User: What is the target?

Expert: It is a heavy-metal-associated domain-containing protein from Lactobacillales, possibly just one domain of it.

User: The binder is a nanobody, and both chains are numbered sequentially.

Target sequence: MKQVISIENMSCQNCAKHVTEQLKALPGVSQVEVSLEDNVAQVETNQEHSLQDYQAALEDTIYKAIAVN

Starting nanobody: EVQLAESGGGLVEPGGSLRLSCAASGRIFYISYMGWGRQAPGKQRELVATISSRGRAIYVDSVKGRFTISRDNAKNTVYLQMNSLKPEDTAVYYCNALAYDDDDDPVDSWGQGTQVTVSS

Predicted complex (target, then binder):
Amino acid sequence: MKQVISIENMSCQNCAKHVTEQLKALPGVSQVEVSLEDNVAQVETNQEHSLQDYQAALEDTIYKAIAVN
Amino acid sequence: EVQLAESGGGLVEPGGSLRLSCAASGRIFYISYMGWGRQAPGKQRELVATISSRGRAIYVDSVKGRFTISRDNAKNTVYLQMNSLKPEDTAVYYCNALAYDDDDDPVDSWGQGTQVTVSS
């Protein structure tokens, strides 16, 4: 399944790399694709995750998950 | 470069418990999450549990309520308490950490693995 996460504070090229590696911490995630233009990450996963899970995966960073769409 | 050293695996009867430990060492500026994955025979490695530097844990659905991840940031060590073990939990368990070096580059590291076998 695919989940689309809105993420604030992604303003640079390194932001995509950091977000990608942090979101791979979620069990079941196989692919992460970040769009700086749309301020989203697309996550391919076999286990659905809540907004709280995405917030926990990013809590060590400046990036903030604000919605799962 | 981060080195991860696991211990605590073994053979246990169904319903039993094991506690895994893993210490991180080496060239580390900052460790973000730590976690555990496992690889059962004939299967791909899967993350089982991860824990943030602030102690927030996320589990794969199949172990919720049975496994507890914890960490000691002063020792850069992560633990997995595995209770109510089932034969399906049989796998090689690998320690995992996401670290950042002093150039702010993420480095995802895995340990050598420790065997957990749940059998009568």

Where is the site?

Expert: It spans the target's helical residues Lys17, His18, Glu21, Gln22, Lys24, Ala25, Asp53, Ala56 and Ala57, plus Leu26, Pro27, Gln47, Glu59 and Asp60 in loops. All structures and binding effects here come from computational prediction, not measurement. Each mutant is compared with the parent sequence, the best design so far.

User: What's the verdict on R56H/Y59G/P106T?

Expert: Unfavourable, with weaker predicted binding. In CDR2, His56 trades arginine's salt bridge with target Glu59 for a hydrogen bond to Asp53, while Gly59 keeps the backbone bond to target Gln47. In CDR3, Thr106 bonds to Glu21 but gives up proline's packing on target Lys17, His18 and Glu21. Binder Asp105 also loses its salt bridge to Lys17. No single replacement can be blamed.

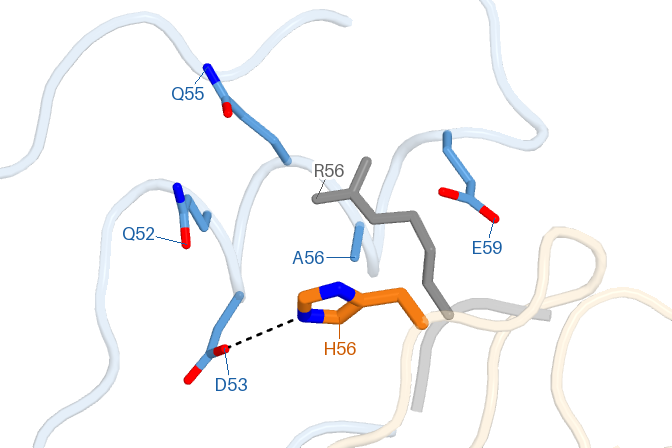
R56H near target Asp53, Ala56 and Glu59, with the old side chain gray, the new one orange and target residues blue. In every panel, a dashed line is a polar contact in that particular model; a bond that most other predictions lack is treated as absent in the text.

User: Would P106Q be preferred over the parent sequence?

Expert: No, the parent sequence is predicted to bind far better. Pro106 rests against the target helix at Lys17, His18 and Glu21, and with glutamine the model cannot place the nanobody reliably. The proline ring probably supplies both a compact packing surface and a restraint on CDR3.

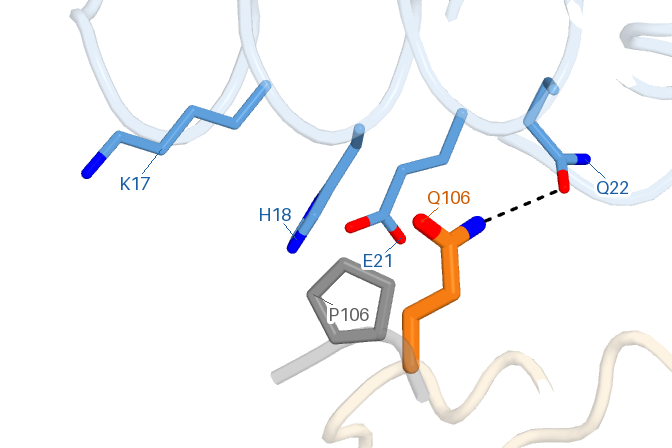
P106Q beside target Lys17, His18 and Glu21.

User: Does Y33H/T50I/D104T gain or lose affinity?

Expert: It loses predicted affinity. In CDR1, Tyr33 packs on target Ala25, whereas His33 moves to Ala57 and bonds to its backbone. In CDR2, Ile50 packs on target Ala25, Leu26 and Pro27 but lacks the hydroxyl that bonds to Ala25's backbone. Thr104 retains the backbone bond to target His18. Binder Arg56 also loses its bridge to Glu59, so the cause remains open.

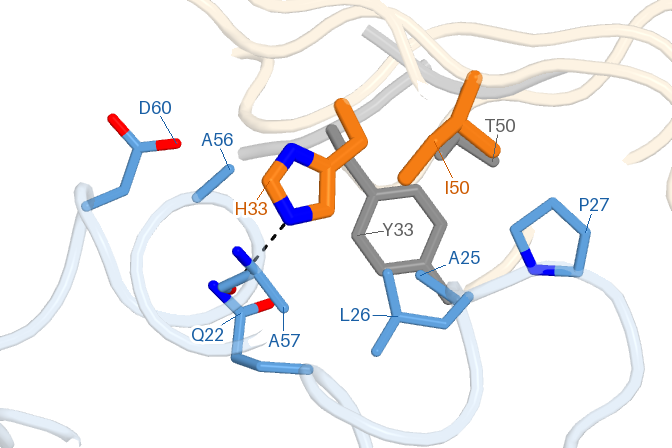
Y33H and T50I around target Ala25, Pro27 and Ala57.

User: Suppose someone swapped in S52H/I58V/P106H. Would that be an upgrade?

Expert: No, a large predicted downgrade, with no dependable binding mode. In the parent sequence, CDR2's Ser52 bonds to target Glu59, and Ile58 covers target Leu26, Pro27 and Asp53. Histidine may crowd the first spot and valine underfill the second, though losing Pro106 could be enough.

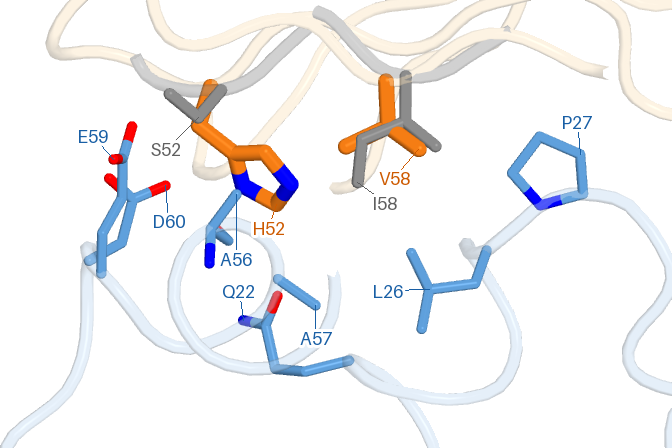
I58V and S52H near target Leu26, Pro27 and Glu59.

User: How would binding shift with D105W?

Expert: It would likely weaken sharply. CDR3's Asp105 forms a salt bridge with target Lys17, while tryptophan only packs against Lys17 and Asn14. Nearby, binder Tyr100 loses its bond to Gln22, and Pro106 its contact with Lys17. The charge pair seems to help seat the whole loop.

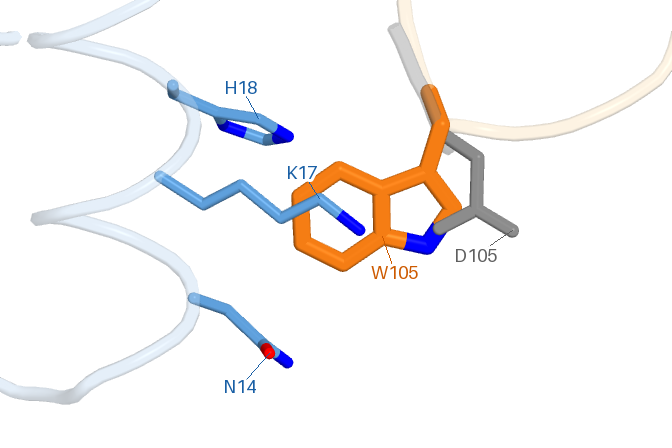
D105W beside target Asn14 and Lys17.

User: What's the verdict on Y33R?

Expert: Unfavourable: modelled binding weakens. Arg33 packs on target Ala25 and Ala57 and bonds to Ala25's backbone, but binder Thr50 loses its own bond there. One hydrogen bond merely displaces another, and a charge between alanines is probably costly.

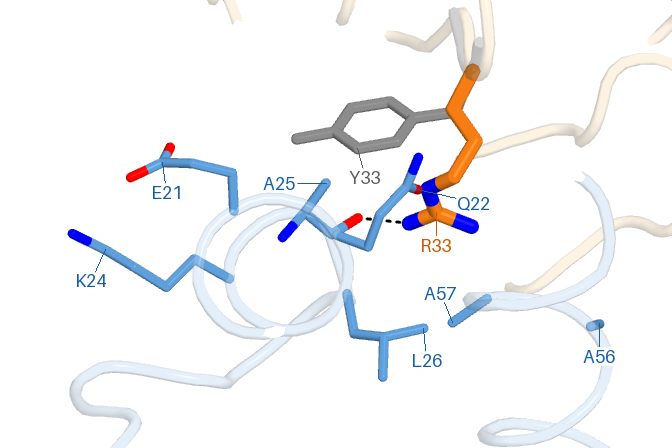
Y33R near target Ala25 and Ala57.

User: Would T50S/I58F/D104E be preferred over the parent sequence?

Expert: No, the parent sequence binds much better in the prediction, and the mutant's placement is uncertain. Serine removes a methyl group beside target Ala25, phenylalanine adds bulk over Leu26 and Pro27, and glutamate lengthens the residue whose backbone bonds to His18. Their effects cannot be separated here.

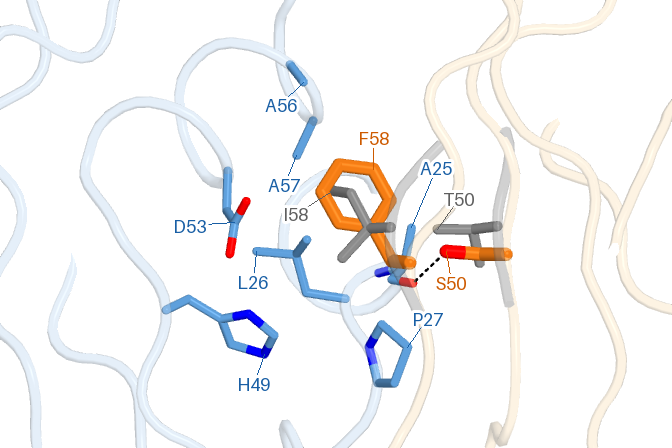
I58F and T50S near target Ala25, Leu26, Pro27 and Asp53.

User: Does S52T gain or lose affinity?

Expert: It gains predicted affinity and becomes the parent sequence. Thr52 preserves serine's hydrogen bond and packing with target Glu59 and also reaches target Ala56, although binder Arg56 stops packing on Glu59. The extra methyl plausibly fills a small gap without sacrificing the hydroxyl.

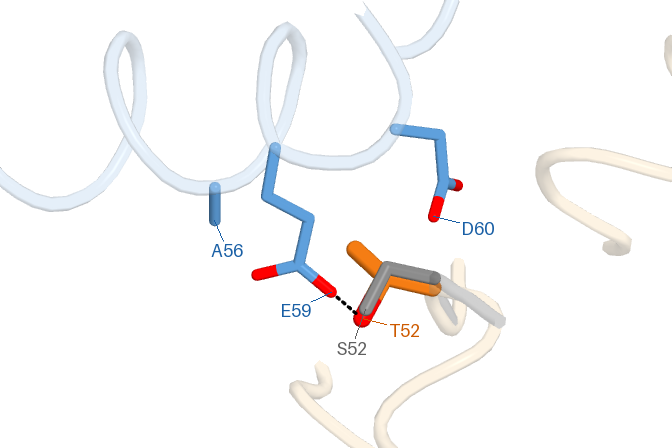
S52T beside target Ala56 and Glu59.

User: Would swapping in I58R/L98Y/Y100L be an upgrade?

Expert: No, a steep predicted downgrade, with no convincing complex. Arg58 brings a charge to the nonpolar target residues Leu26 and Pro27. In CDR3, Tyr98 enlarges a leucine that packs on target Glu21 and Gln22, while Leu100 removes the ring against His18 and the hydrogen bond to Gln22. Any of these could contribute.

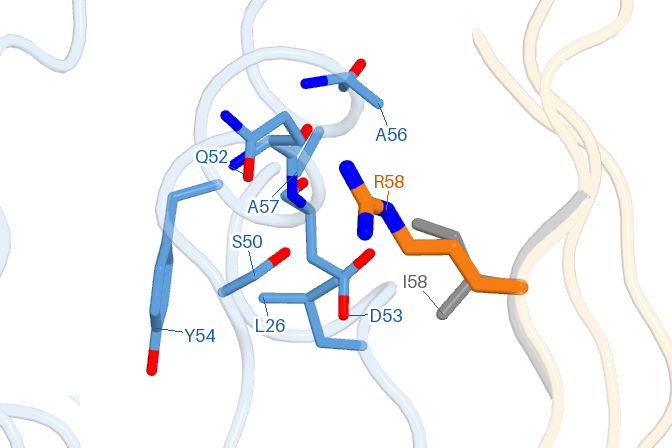
I58R, laid onto the earlier design's pose, near target Leu26, Asp53 and Ala56.

User: How would binding shift with I58F alone?

Expert: It would probably not shift, so the parent sequence stays. Phe58 keeps isoleucine's contacts and extends to target Ala56, and binder Arg56 pairs with Asp53. However, binder Tyr33, Thr52 and Val60 lose packing on Gln22, Ala56 and Pro27, respectively. Gains and losses appear to cancel.

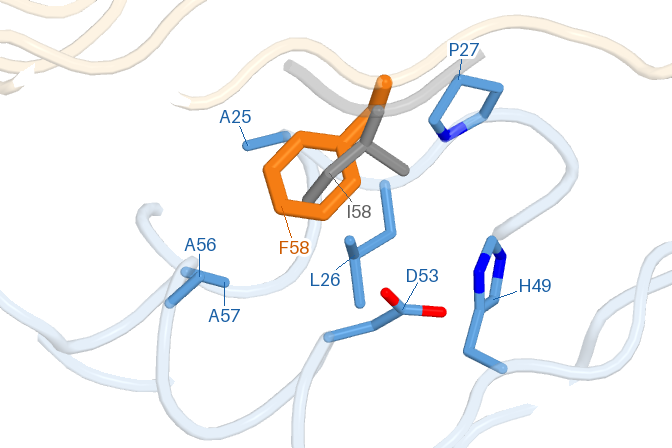
I58F against target Leu26, Pro27, Asp53 and Ala56.

User: What's the verdict on S32V/Y33E/R56D?

Expert: Very unfavourable for predicted binding, and no trustworthy arrangement emerges. In CDR1, valine cannot make Ser32's hydrogen bonds to target Gln22 and Asp60. Glu33 replaces a tyrosine that in this parent packs on Gln22 and Ala25 and bonds to Glu21's backbone. Both new acids, Glu33 and Asp56, face an already acidic site, so repulsion may contribute.

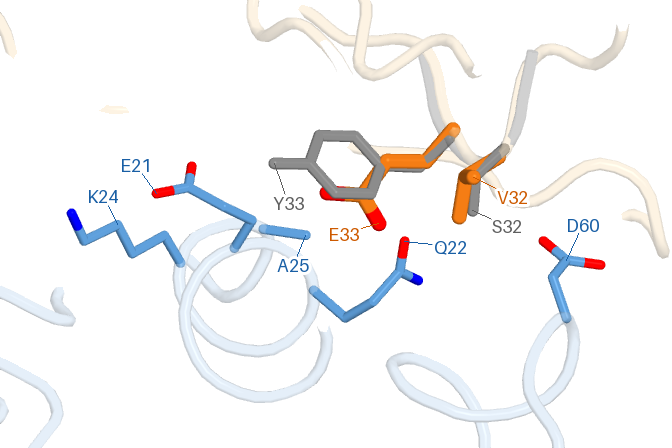
Y33E and S32V, laid onto the earlier design's pose, near target Glu21, Gln22, Ala25 and Asp60.

User: Would R56P be preferred over the parent sequence?

Expert: No, the parent sequence is predicted to bind far better, and the mutant finds no clear docking position. Arg56 now only packs on target Ala56, which hardly explains such a loss. Proline restricts the backbone and removes its amide hydrogen, so it may distort CDR2.

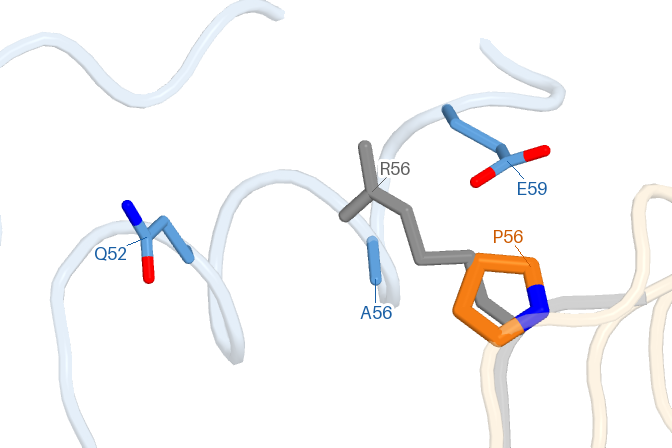
R56P near target Ala56 and Glu59.

User: Does Y33I/I58F gain or lose affinity?

Expert: It gains computed affinity, and both replacements enter the parent sequence. Ile33 packs only on target Ala25, dropping tyrosine's contacts with Glu21 and Gln22, and binder Tyr30 lets go of Asp60. Phe58 again reaches target Ala56, with binder Arg56 bridging to Asp53. Since I58F alone is neutral, Ile33 makes the difference, at least alongside Phe58. A wholly nonpolar side chain may suit Ala25 better.

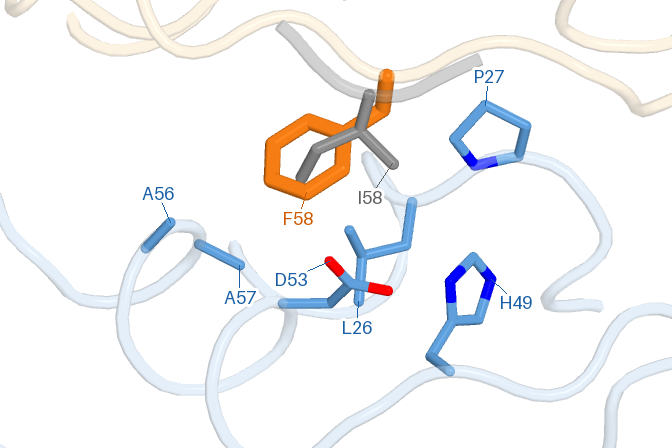
I58F over target Leu26, Pro27, Asp53 and Ala56.

User: Suppose someone swapped in I33A/F58L. Is that an upgrade?

Expert: No, a major downgrade in the model. Ala33 only grazes target Ala25, Leu58 falls short of target Ala56, and binder Arg56 loses its bridge to Asp53. Binder Thr50 and Thr52 pick up some packing, but shrinking both nonpolar side chains probably leaves the interface underfilled.

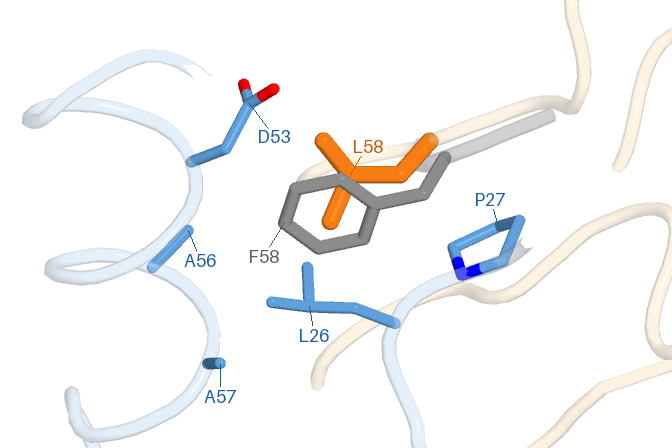
F58L near target Leu26, Pro27, Asp53 and Ala56.

User: How would binding shift with S32K/I33L/Y100D?

Expert: It would likely weaken. Lys32 still bonds to target Gln22 but no longer to Asp60, and Leu33 packs on Ala25 as isoleucine does. Asp100 scarcely reaches target His18 and forfeits tyrosine's packing and hydrogen bond with Gln22. That loss is a plausible cause, though it is not isolated.

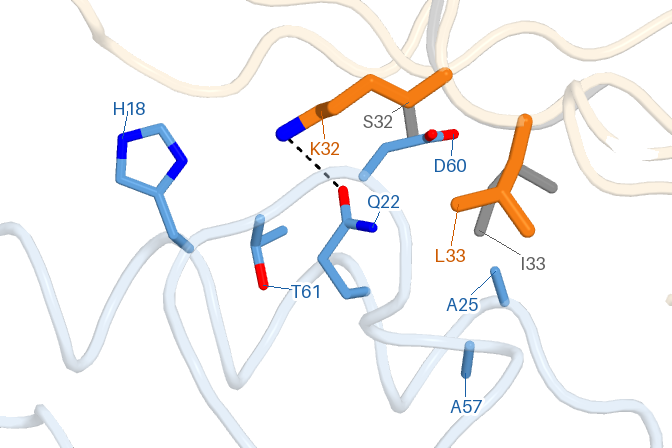
S32K and I33L near target Gln22, Ala25 and Asp60.

User: What's the verdict on D102E?

Expert: Neutral. Predicted binding is essentially unchanged, and the parent sequence keeps Asp102. Neither acid at this CDR3 position makes lasting contact with the target, so the extra length probably matters little.

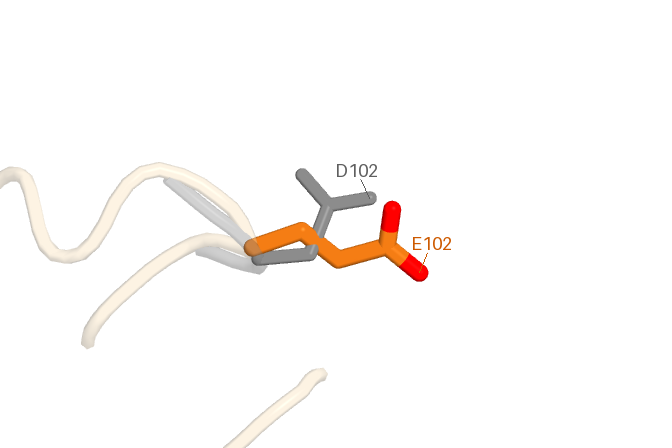
D102E, with no target residue close enough to be drawn.

User: Would I33F/R56T/V107R be preferred over the parent sequence?

Expert: Yes, it is predicted to bind better, and all three replacements carry forward. Phe33 extends its packing from target Ala25 to Gln22 and Ala57. Thr56 stays on target Ala56 and exchanges the Asp53 salt bridge for a hydrogen bond to Glu59. At target Asp60, binder Tyr30 and Arg54 gain polar contacts as Ser32 withdraws. CDR3's Arg107, like valine, has no persistent target contact, but binder Asp108 no longer sits near the like-charged Glu21. The credit cannot be divided.

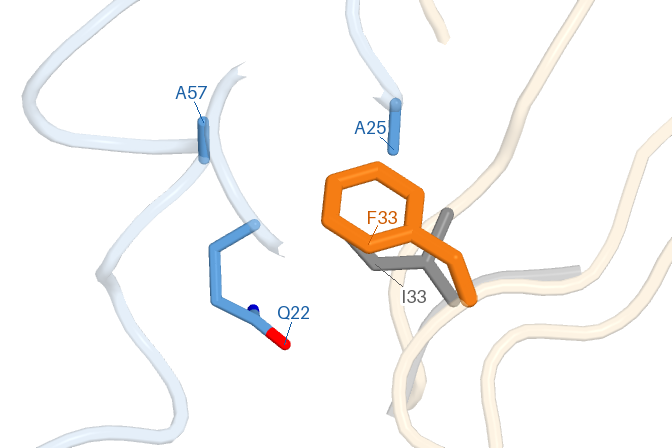
I33F against target Gln22, Ala25 and Ala57.

User: Does F33Y/T50L/D104E gain or lose affinity?

Expert: It loses a great deal of predicted affinity, and its position on the target is unresolved. Tyr33 adds a hydroxyl to the ring on target Ala25 and Ala57, Leu50 cannot make threonine's bond to Ala25's backbone, and Glu104 lengthens the residue by His18. Earlier parents accommodate Tyr33, which casts suspicion on the other two without settling it.

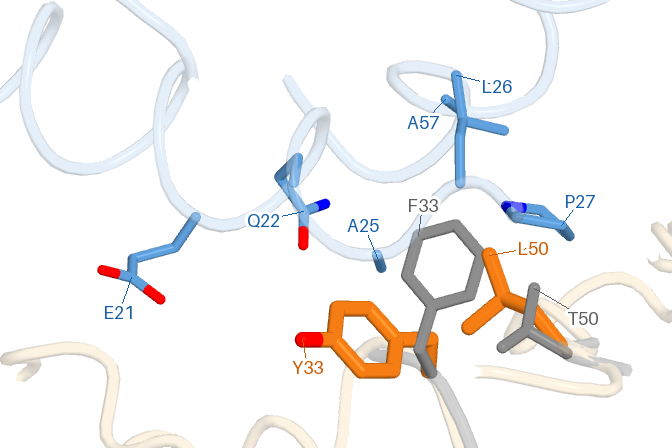
F33Y and T50L around target Gln22, Ala25, Pro27 and Ala57.

User: Which design is best overall?

Expert: The one carrying Y33F/S52T/R56T/I58F/V107R. It is predicted to bind far better than the start, with a confidently modelled interface.

Final nanobody: EVQLAESGGGLVEPGGSLRLSCAASGRIFYISFMGWGRQAPGKQRELVATITSRGTAFYVDSVKGRFTISRDNAKNTVYLQMNSLKPEDTAVYYCNALAYDDDDDPRDSWGQGTQVTVSS

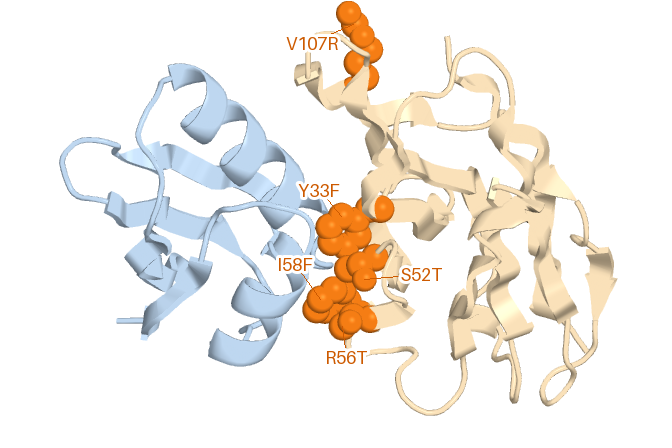
The whole final complex, with the target pale blue, the binder pale orange and side chains that differ from the start as orange spheres.

User: What does this target want from a binder?

Expert: The predictions favour nonpolar cover for target Ala25, Leu26, Pro27, Ala56 and Ala57, supplied by binder Phe33, Leu47 and Phe58. Isoleucine also serves at 33 and 58. Small hydroxyl side chains suit the edges: binder Thr50 bonds to Ala25's backbone, Ser32 to Gln22, Thr52 and Thr56 to Glu59, and Ser53 to Asp60. Binder Tyr30 and Arg54 also hold Asp60, while Tyr59 and Asp61 meet Gln47.

Along the target helix from Lys17 to Gln22, the predictions favour keeping CDR3's Leu98, Tyr100, Asp105 and Pro106, with the strongest evidence for the acid at 105 and the proline at 106. They disfavour arginine at 33 and proline at 56. More tentatively, since the evidence comes from combined replacements, they argue against replacing Thr50, shrinking 33 and 58 together, or adding acids at 33 and 56.